Designing a minibinder against a Rhizobium phosphotransferase

The binder covers a surface where helices, strands and a loop of this Rhizobium phosphotransferase meet, mixing hydrophobic side chains with arginines and exposed backbone. All structures and outcomes here are computed predictions, unverified by experiment.

Target sequence: MDLSWHSDDVLIDAARLIRRYHDATERLVASPAAHGVGLEAVCHNDLSPCNFVFRAGRPLAIIDFDSASPGPRMHDLGYAAWMWLDLGDDDIEPDLQRRRLTMFCRAYDANVDLPRVVDFIVLRQRILIAQGRRVGDATMERWADDCLQWTIRNLHNAFDTSDTNSGNAALGNV

Starting binder sequence: MSLYYIILSLFASFIIFIKDDDFMDELIDKLEEALEDYKNTGNEEEFLKKLEEIKEFSEDFLEEN

Backbone model:
């Protein structure tokens, strides 16, 4: 299986499975104290394709919860979007990736705040950069930094409704 | 973070989350019951035993489906 490219149907299935997982764990973290610090669900924290079980080419289960902890839903969604879409690959056309990101996030939540998802993608990229530095993994650090620069260049303002229309035409104008 | 959330994070390492509505409901009911029993008794050995049973439930379901 090509881990860098997933069909639209597979992406939708993955996003919906993540949403169902988050919804199912919501009551396990539902307390007034938890809501006051933004704890919404049990985040998996590593929702890349390799942590899903595929049958007949479709994701049907999530595994390897070793890093799981209570947290905001978008902390998982941002990382999953980054990994499932391979955000940062210069060989994939940015307009296509903006459409796929919109589709993936809206399959998770029809009312999702896309600029906020991009903020969490950036956050997860910076966390991985810092981890790469800490453990001396220069390859991981460089890769995550390349993804961060791609994300800033292509996604940071793509969904701002106050300055741009709903399209990405302004970013693609050369 | 409270002791409850630390325990919740630890038990999450035992689960396999499978796309099936009846499974998802039953899994979460089992987890919630195990957490409530631990909260009431403080019995760590029994809590870990229940987590192993929940893991086996999930593994058996995945093999059958």

The binder has 65 residues and three helices. Mutations always refer to the binder, and each variant is compared with the baseline, the best design so far.

Q: What does I15W do in the loop after the binder's first helix?

A: It is predicted to diminish binding. I15 rests against target F65, whereas the tryptophan variant has no reliable pose. The larger side chain may not fit there.

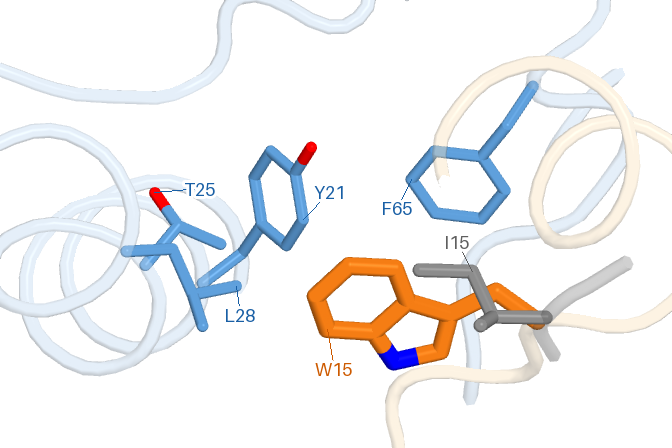
I15W near target Y21, T25, L28 and F65, with the old side chain gray, the new one orange and target residues blue. Only one of the repeated predictions is pictured each time, with dashes for its possible hydrogen bonds; a bond that most other predictions lack is treated as absent in the text.

Q: How does K19D, in the same loop, fare?

A: The modelled interface improves. Aspartate keeps the lysine's contacts with target L17 and L60, including a backbone hydrogen bond to L60, and adds a salt bridge to target R20. Replacing like charges with opposite ones probably explains the gain. K19D joins the baseline.

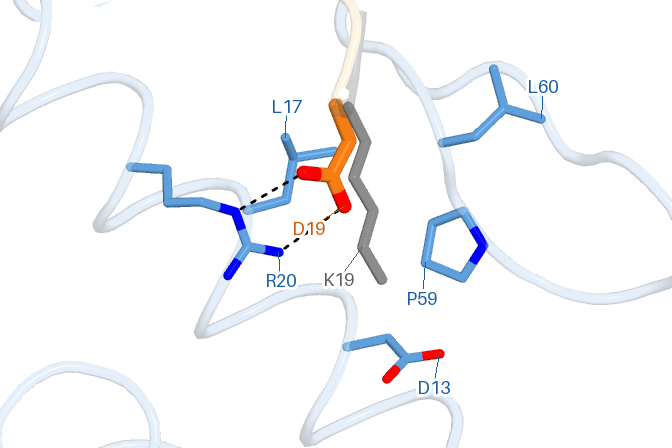
K19D with target D13, L17, R20 and L60.

Q: What about K39A in the second helix?

A: This variant is predicted to bind better and becomes the baseline. Neither side chain steadily touches the target, so the effect may be indirect: binder I28 gains contact with target T25, and binder E32 with target L28.

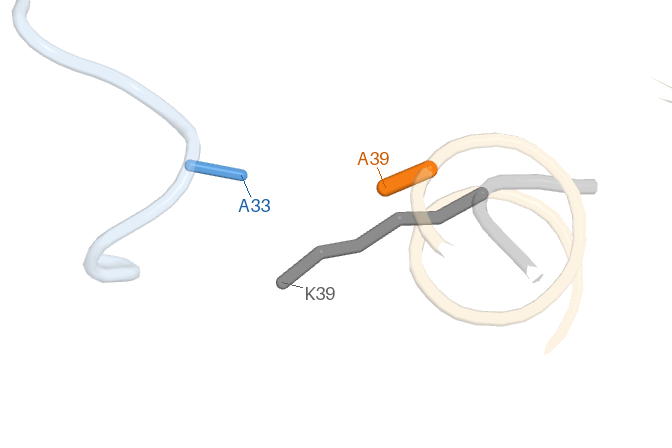
K39A with target A33.

Q: What follows from I18V in the loop?

A: It is predicted to destabilize the complex and is dropped. Both residues only graze target L60 and A61, which explains little, though binder E32 loses its packing against target L28.

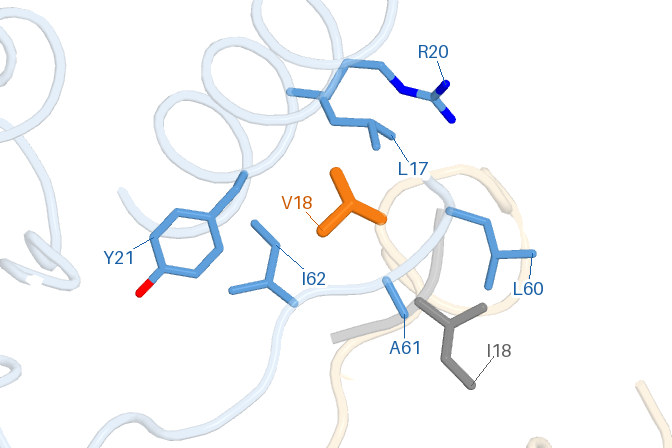
I18V with target R20, L60, A61 and I62.

Q: How does I15Y+D19Q+E32K perform?

A: The modelled interface deteriorates sharply, leaving no dependable pose. The variant removes the acids that pair with target R20 and R27, and puts an aromatic ring at binder position 15. Any of these could contribute.

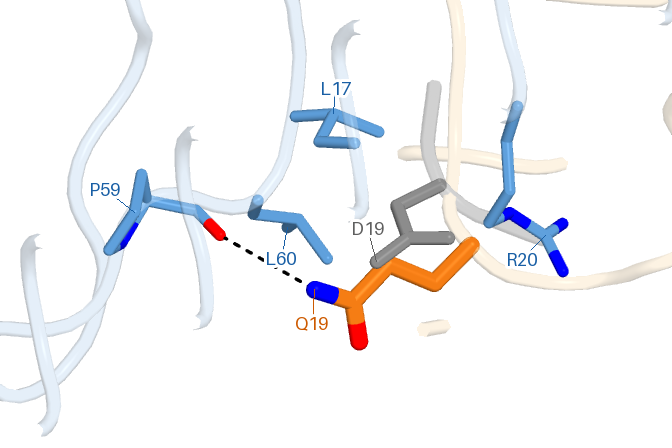
D19Q with target L17, R20, P59 and L60.

Q: What comes of S9K+F14L+I28M?

A: It is predicted to boost binding greatly, and all three mutations enter the baseline. In the loop, binder L14 reaches target F65, which the phenylalanine did not, and binder F11 gains the same partner. In the second helix, M28 keeps target A24 and T25, gives up packing on R27 and L28, and forms a backbone hydrogen bond with R27. Position 9 has no steady contact before or after. Fuller burial of target F65 may help, but no single mutation can be credited.

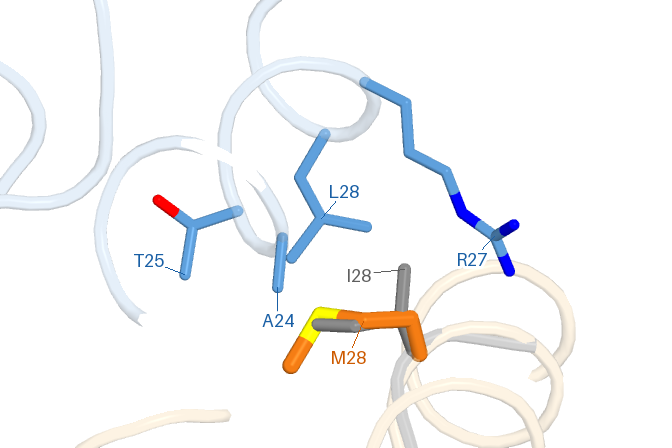
I28M with target A24, T25, R27 and L28.

Q: What happens with L14I+F17Y+D19N, all in the loop?

A: It is predicted to bind far worse. The pose shifts, and binder position 17 leaves its pocket among target L17, R20, Y21, A24 and F65. Binder I14 only skims F65, and N19 has a hydrogen bond to R20 in place of the salt bridge. The separate effects cannot be told apart here.

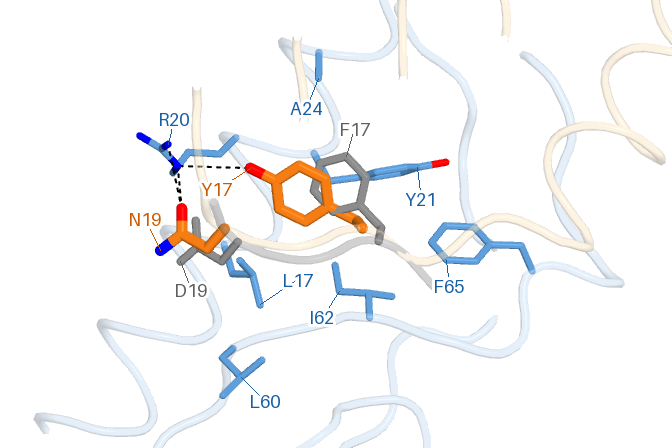
F17Y and D19N with target L17, R20, Y21, L60 and F65.

Q: And F11R+A12I+L14M, around the end of the first helix?

A: It is predicted to destabilize the complex severely. Binder F11 nestles among target Y21, T25, L28, V42, F65 and A68; arginine turns instead to D66 and S67, hydrogen bonding to the D66 backbone. Binder M14 loses target F65, and I12 has no steady partner. Uncovering this hydrophobic patch is a plausible cause.

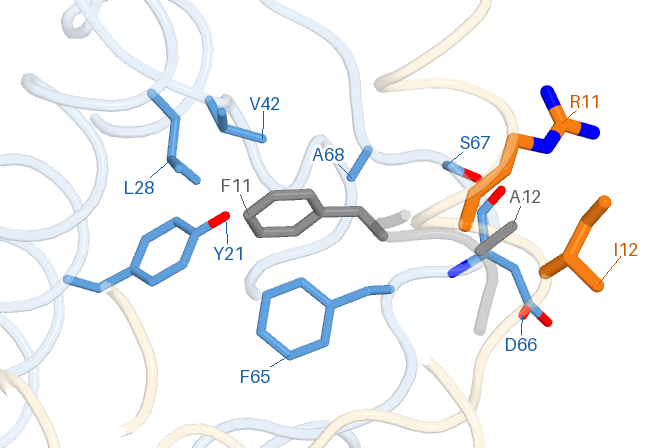
F11R and A12I with target Y21, V42, F65 and D66.

Q: What does F17Y do alone?

A: The modelled interface deteriorates greatly. Tyrosine lies against target L60 and A61, giving up both the phenylalanine's pocket and its backbone hydrogen bond to target I62. The pocket probably lacks room or a polar partner for the added hydroxyl.

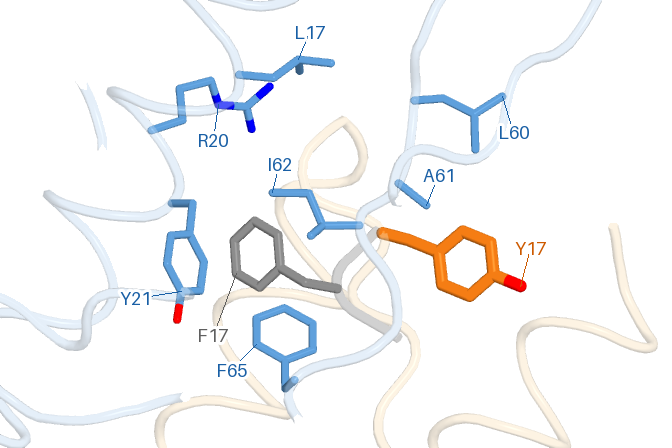
F17Y with target Y21, L60, A61, I62 and F65.

Q: How does Y4F in the first helix compare?

A: Predicted binding is about the same, so the baseline stands. Either ring sits against target P70, suggesting that this hydroxyl adds little.

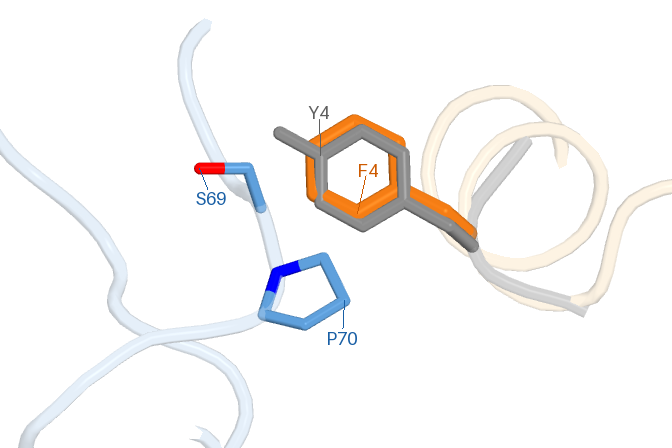
Y4F with target S69 and P70.

Q: What is the effect of F11W+F17L+N65K?

A: It is predicted to diminish binding substantially. Binder W11 keeps most of the phenylalanine's partners, missing only target T25, and K65 at the binder's end preserves a backbone hydrogen bond with target R55. Binder L17, however, leaves the pocket and merely brushes target L60 and A61, making it the likeliest cause, though not an isolated one.

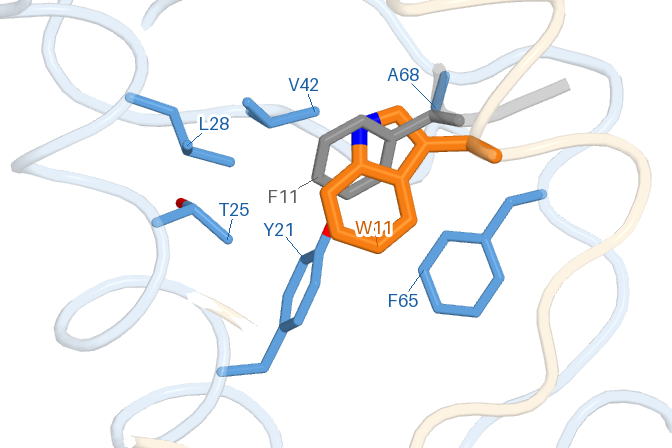
F11W with target Y21, T25, L28, V42, F65 and A68.

Q: How does A12G+F17V+D25E turn out?

A: It is predicted to bind much worse. Binder V17 keeps target F65 and the backbone bond to I62 but loses L17, R20, Y21 and A24, and is probably too small for the pocket. Binder E25 adds a backbone hydrogen bond with target R27, while G12, like alanine, makes only faint contact.

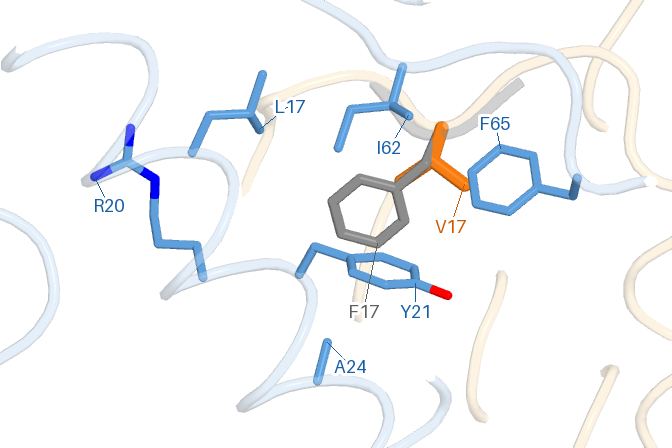
F17V with target L17, R20, Y21, A24, I62 and F65.

Q: What about A12H+I18P+L62F?

A: The modelled interface deteriorates, although binder H12 gains hydrogen bonds to the backbone of target D66 and A68. Binder position 18 remains peripheral, and position 62 has no steady contact either way. Binder F17 loses target L17, perhaps because the neighboring proline constrains the loop.

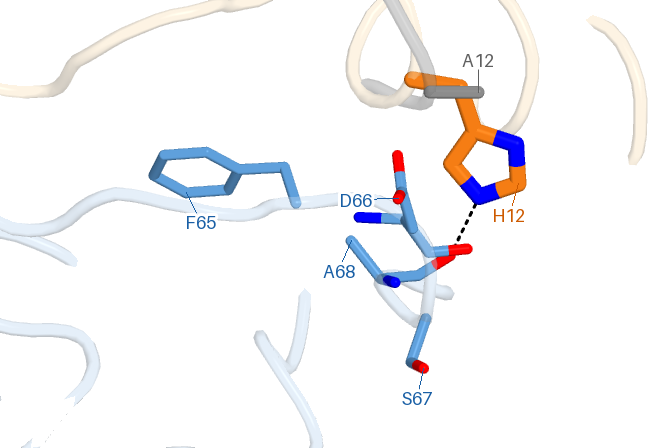
A12H with target F65, D66, S67 and A68.

Q: Where does Y4E+L8A+I15V lead?

A: The modelled interface is essentially unchanged in quality, and the baseline stays. Binder E4 still meets target P70, and V15 remains marginal. Binder A8 loses the leucine's contact with target S69, but binder I7 picks it up and L3 reaches target V29 and P70, possibly compensating.

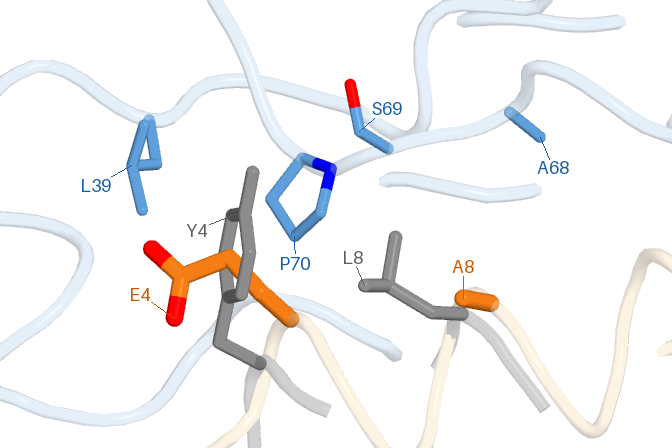
Y4E and L8A with target A68, S69 and P70.

Q: What does L3V do near the start of the binder?

A: Predicted binding holds level, and the mutation is not adopted. Valine trades a glancing contact with target L28 for packing on target A33 and A34, apparently an even exchange.

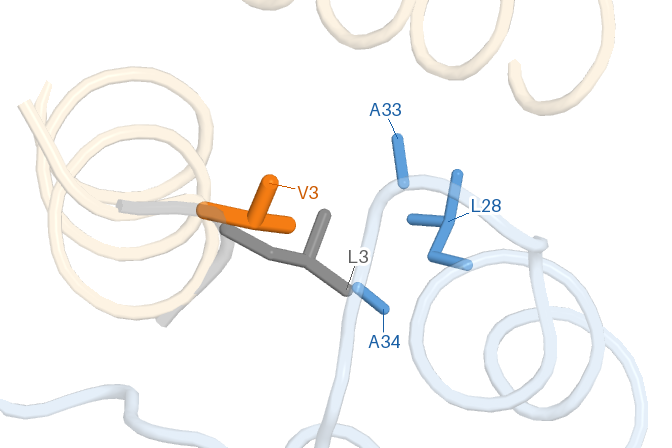
L3V with target L28, A33 and A34.

Q: And I7N, a turn further along the helix?

A: It is predicted to destabilize the complex greatly. Isoleucine packs against target V42 and P70, while asparagine hardly reaches P70. Binder L8 also loses target S69, and binder F11 loses target Y21. A polar amide probably suits this hydrophobic spot poorly and unsettles its neighbors.

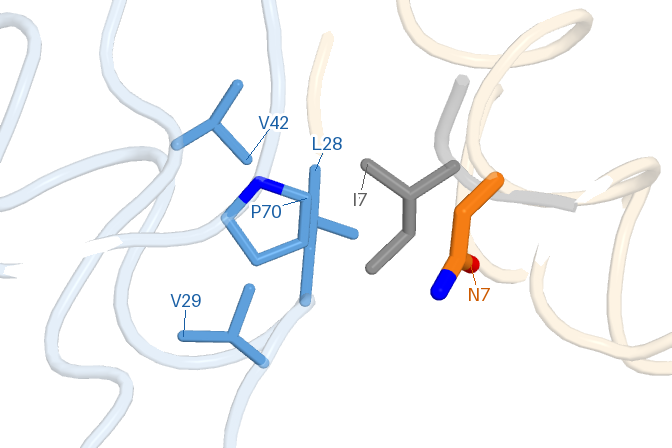
I7N with target L28, V29, V42 and P70.

Q: How does L3R+F17Y+L31I fare?

A: It is predicted to bind far worse. Binder positions 3 and 31 keep their respective faint and firmer contacts with target L28, but Y17 again lies outside the pocket. F17Y caused a large predicted loss alone and could account for this one.

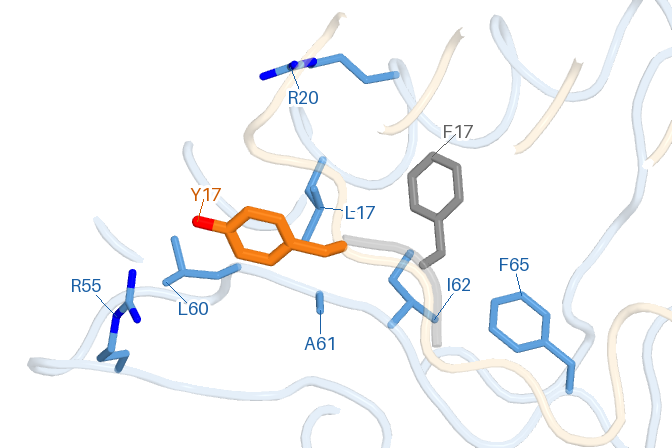
F17Y with target L17, R20, L60, A61 and F65.

Q: What does L35A change in the second helix?

A: The predicted stability of the complex is much the same, so the baseline is retained. Alanine loses only a fleeting contact with target L28, which seems dispensable.

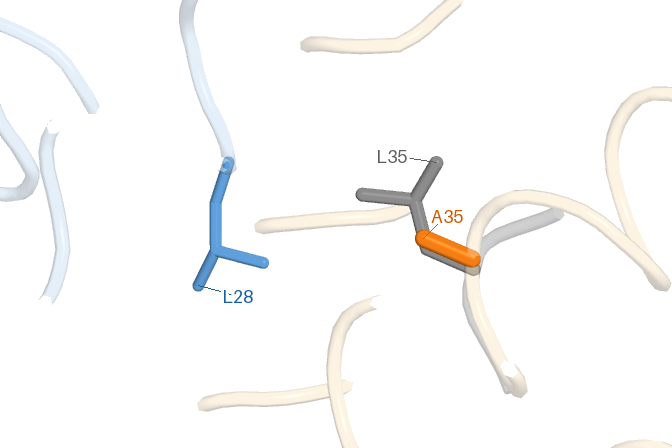
L35A with target L28.

The best design carries S9K+F14L+K19D+I28M+K39A. It is predicted to bind far better than the start, with a confidently modelled interface.

Final binder sequence: MSLYYIILKLFASLIIFIDDDDFMDELMDKLEEALEDYANTGNEEEFLKKLEEIKEFSEDFLEEN

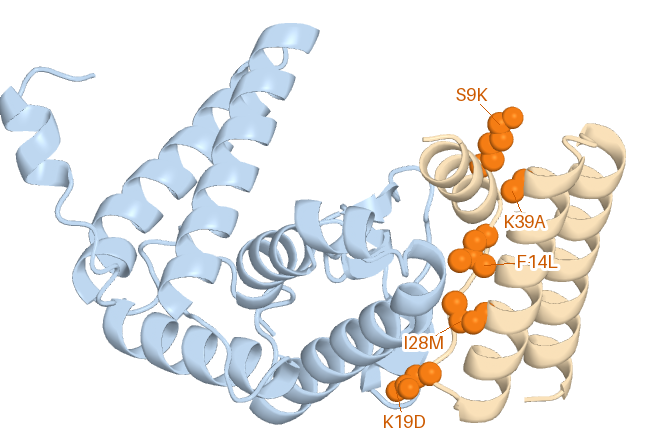
The final complex, with the target pale blue, the binder pale orange and side chains that differ from the start as orange spheres.

For this target, the predictions favor a hydrophobic center. Binder position 17 prefers phenylalanine, set among target L17, R20, Y21, A24 and F65. Binder F11 covers the adjoining patch around target Y21, L28, V42 and F65, and binder position 7 favors a nonpolar side chain such as isoleucine against target V42 and P70. Binder L14 and M28 extend this packing, although they were introduced only as part of a group.

Around that center, the models favor aspartate at binder position 19 to pair with target R20, and the best design keeps D29 and E32 opposite target R27. Backbone hydrogen bonds tie the binder's loop to target L60 and I62. Binder positions 3, 4 and 35 appear more forgiving.

The predictions argue against tyrosine at binder position 17, asparagine at 7, tryptophan at 15 and valine at 18. Smaller side chains at 17, arginine at 11 and removal of the acids also look risky, though that evidence comes only from combined mutations.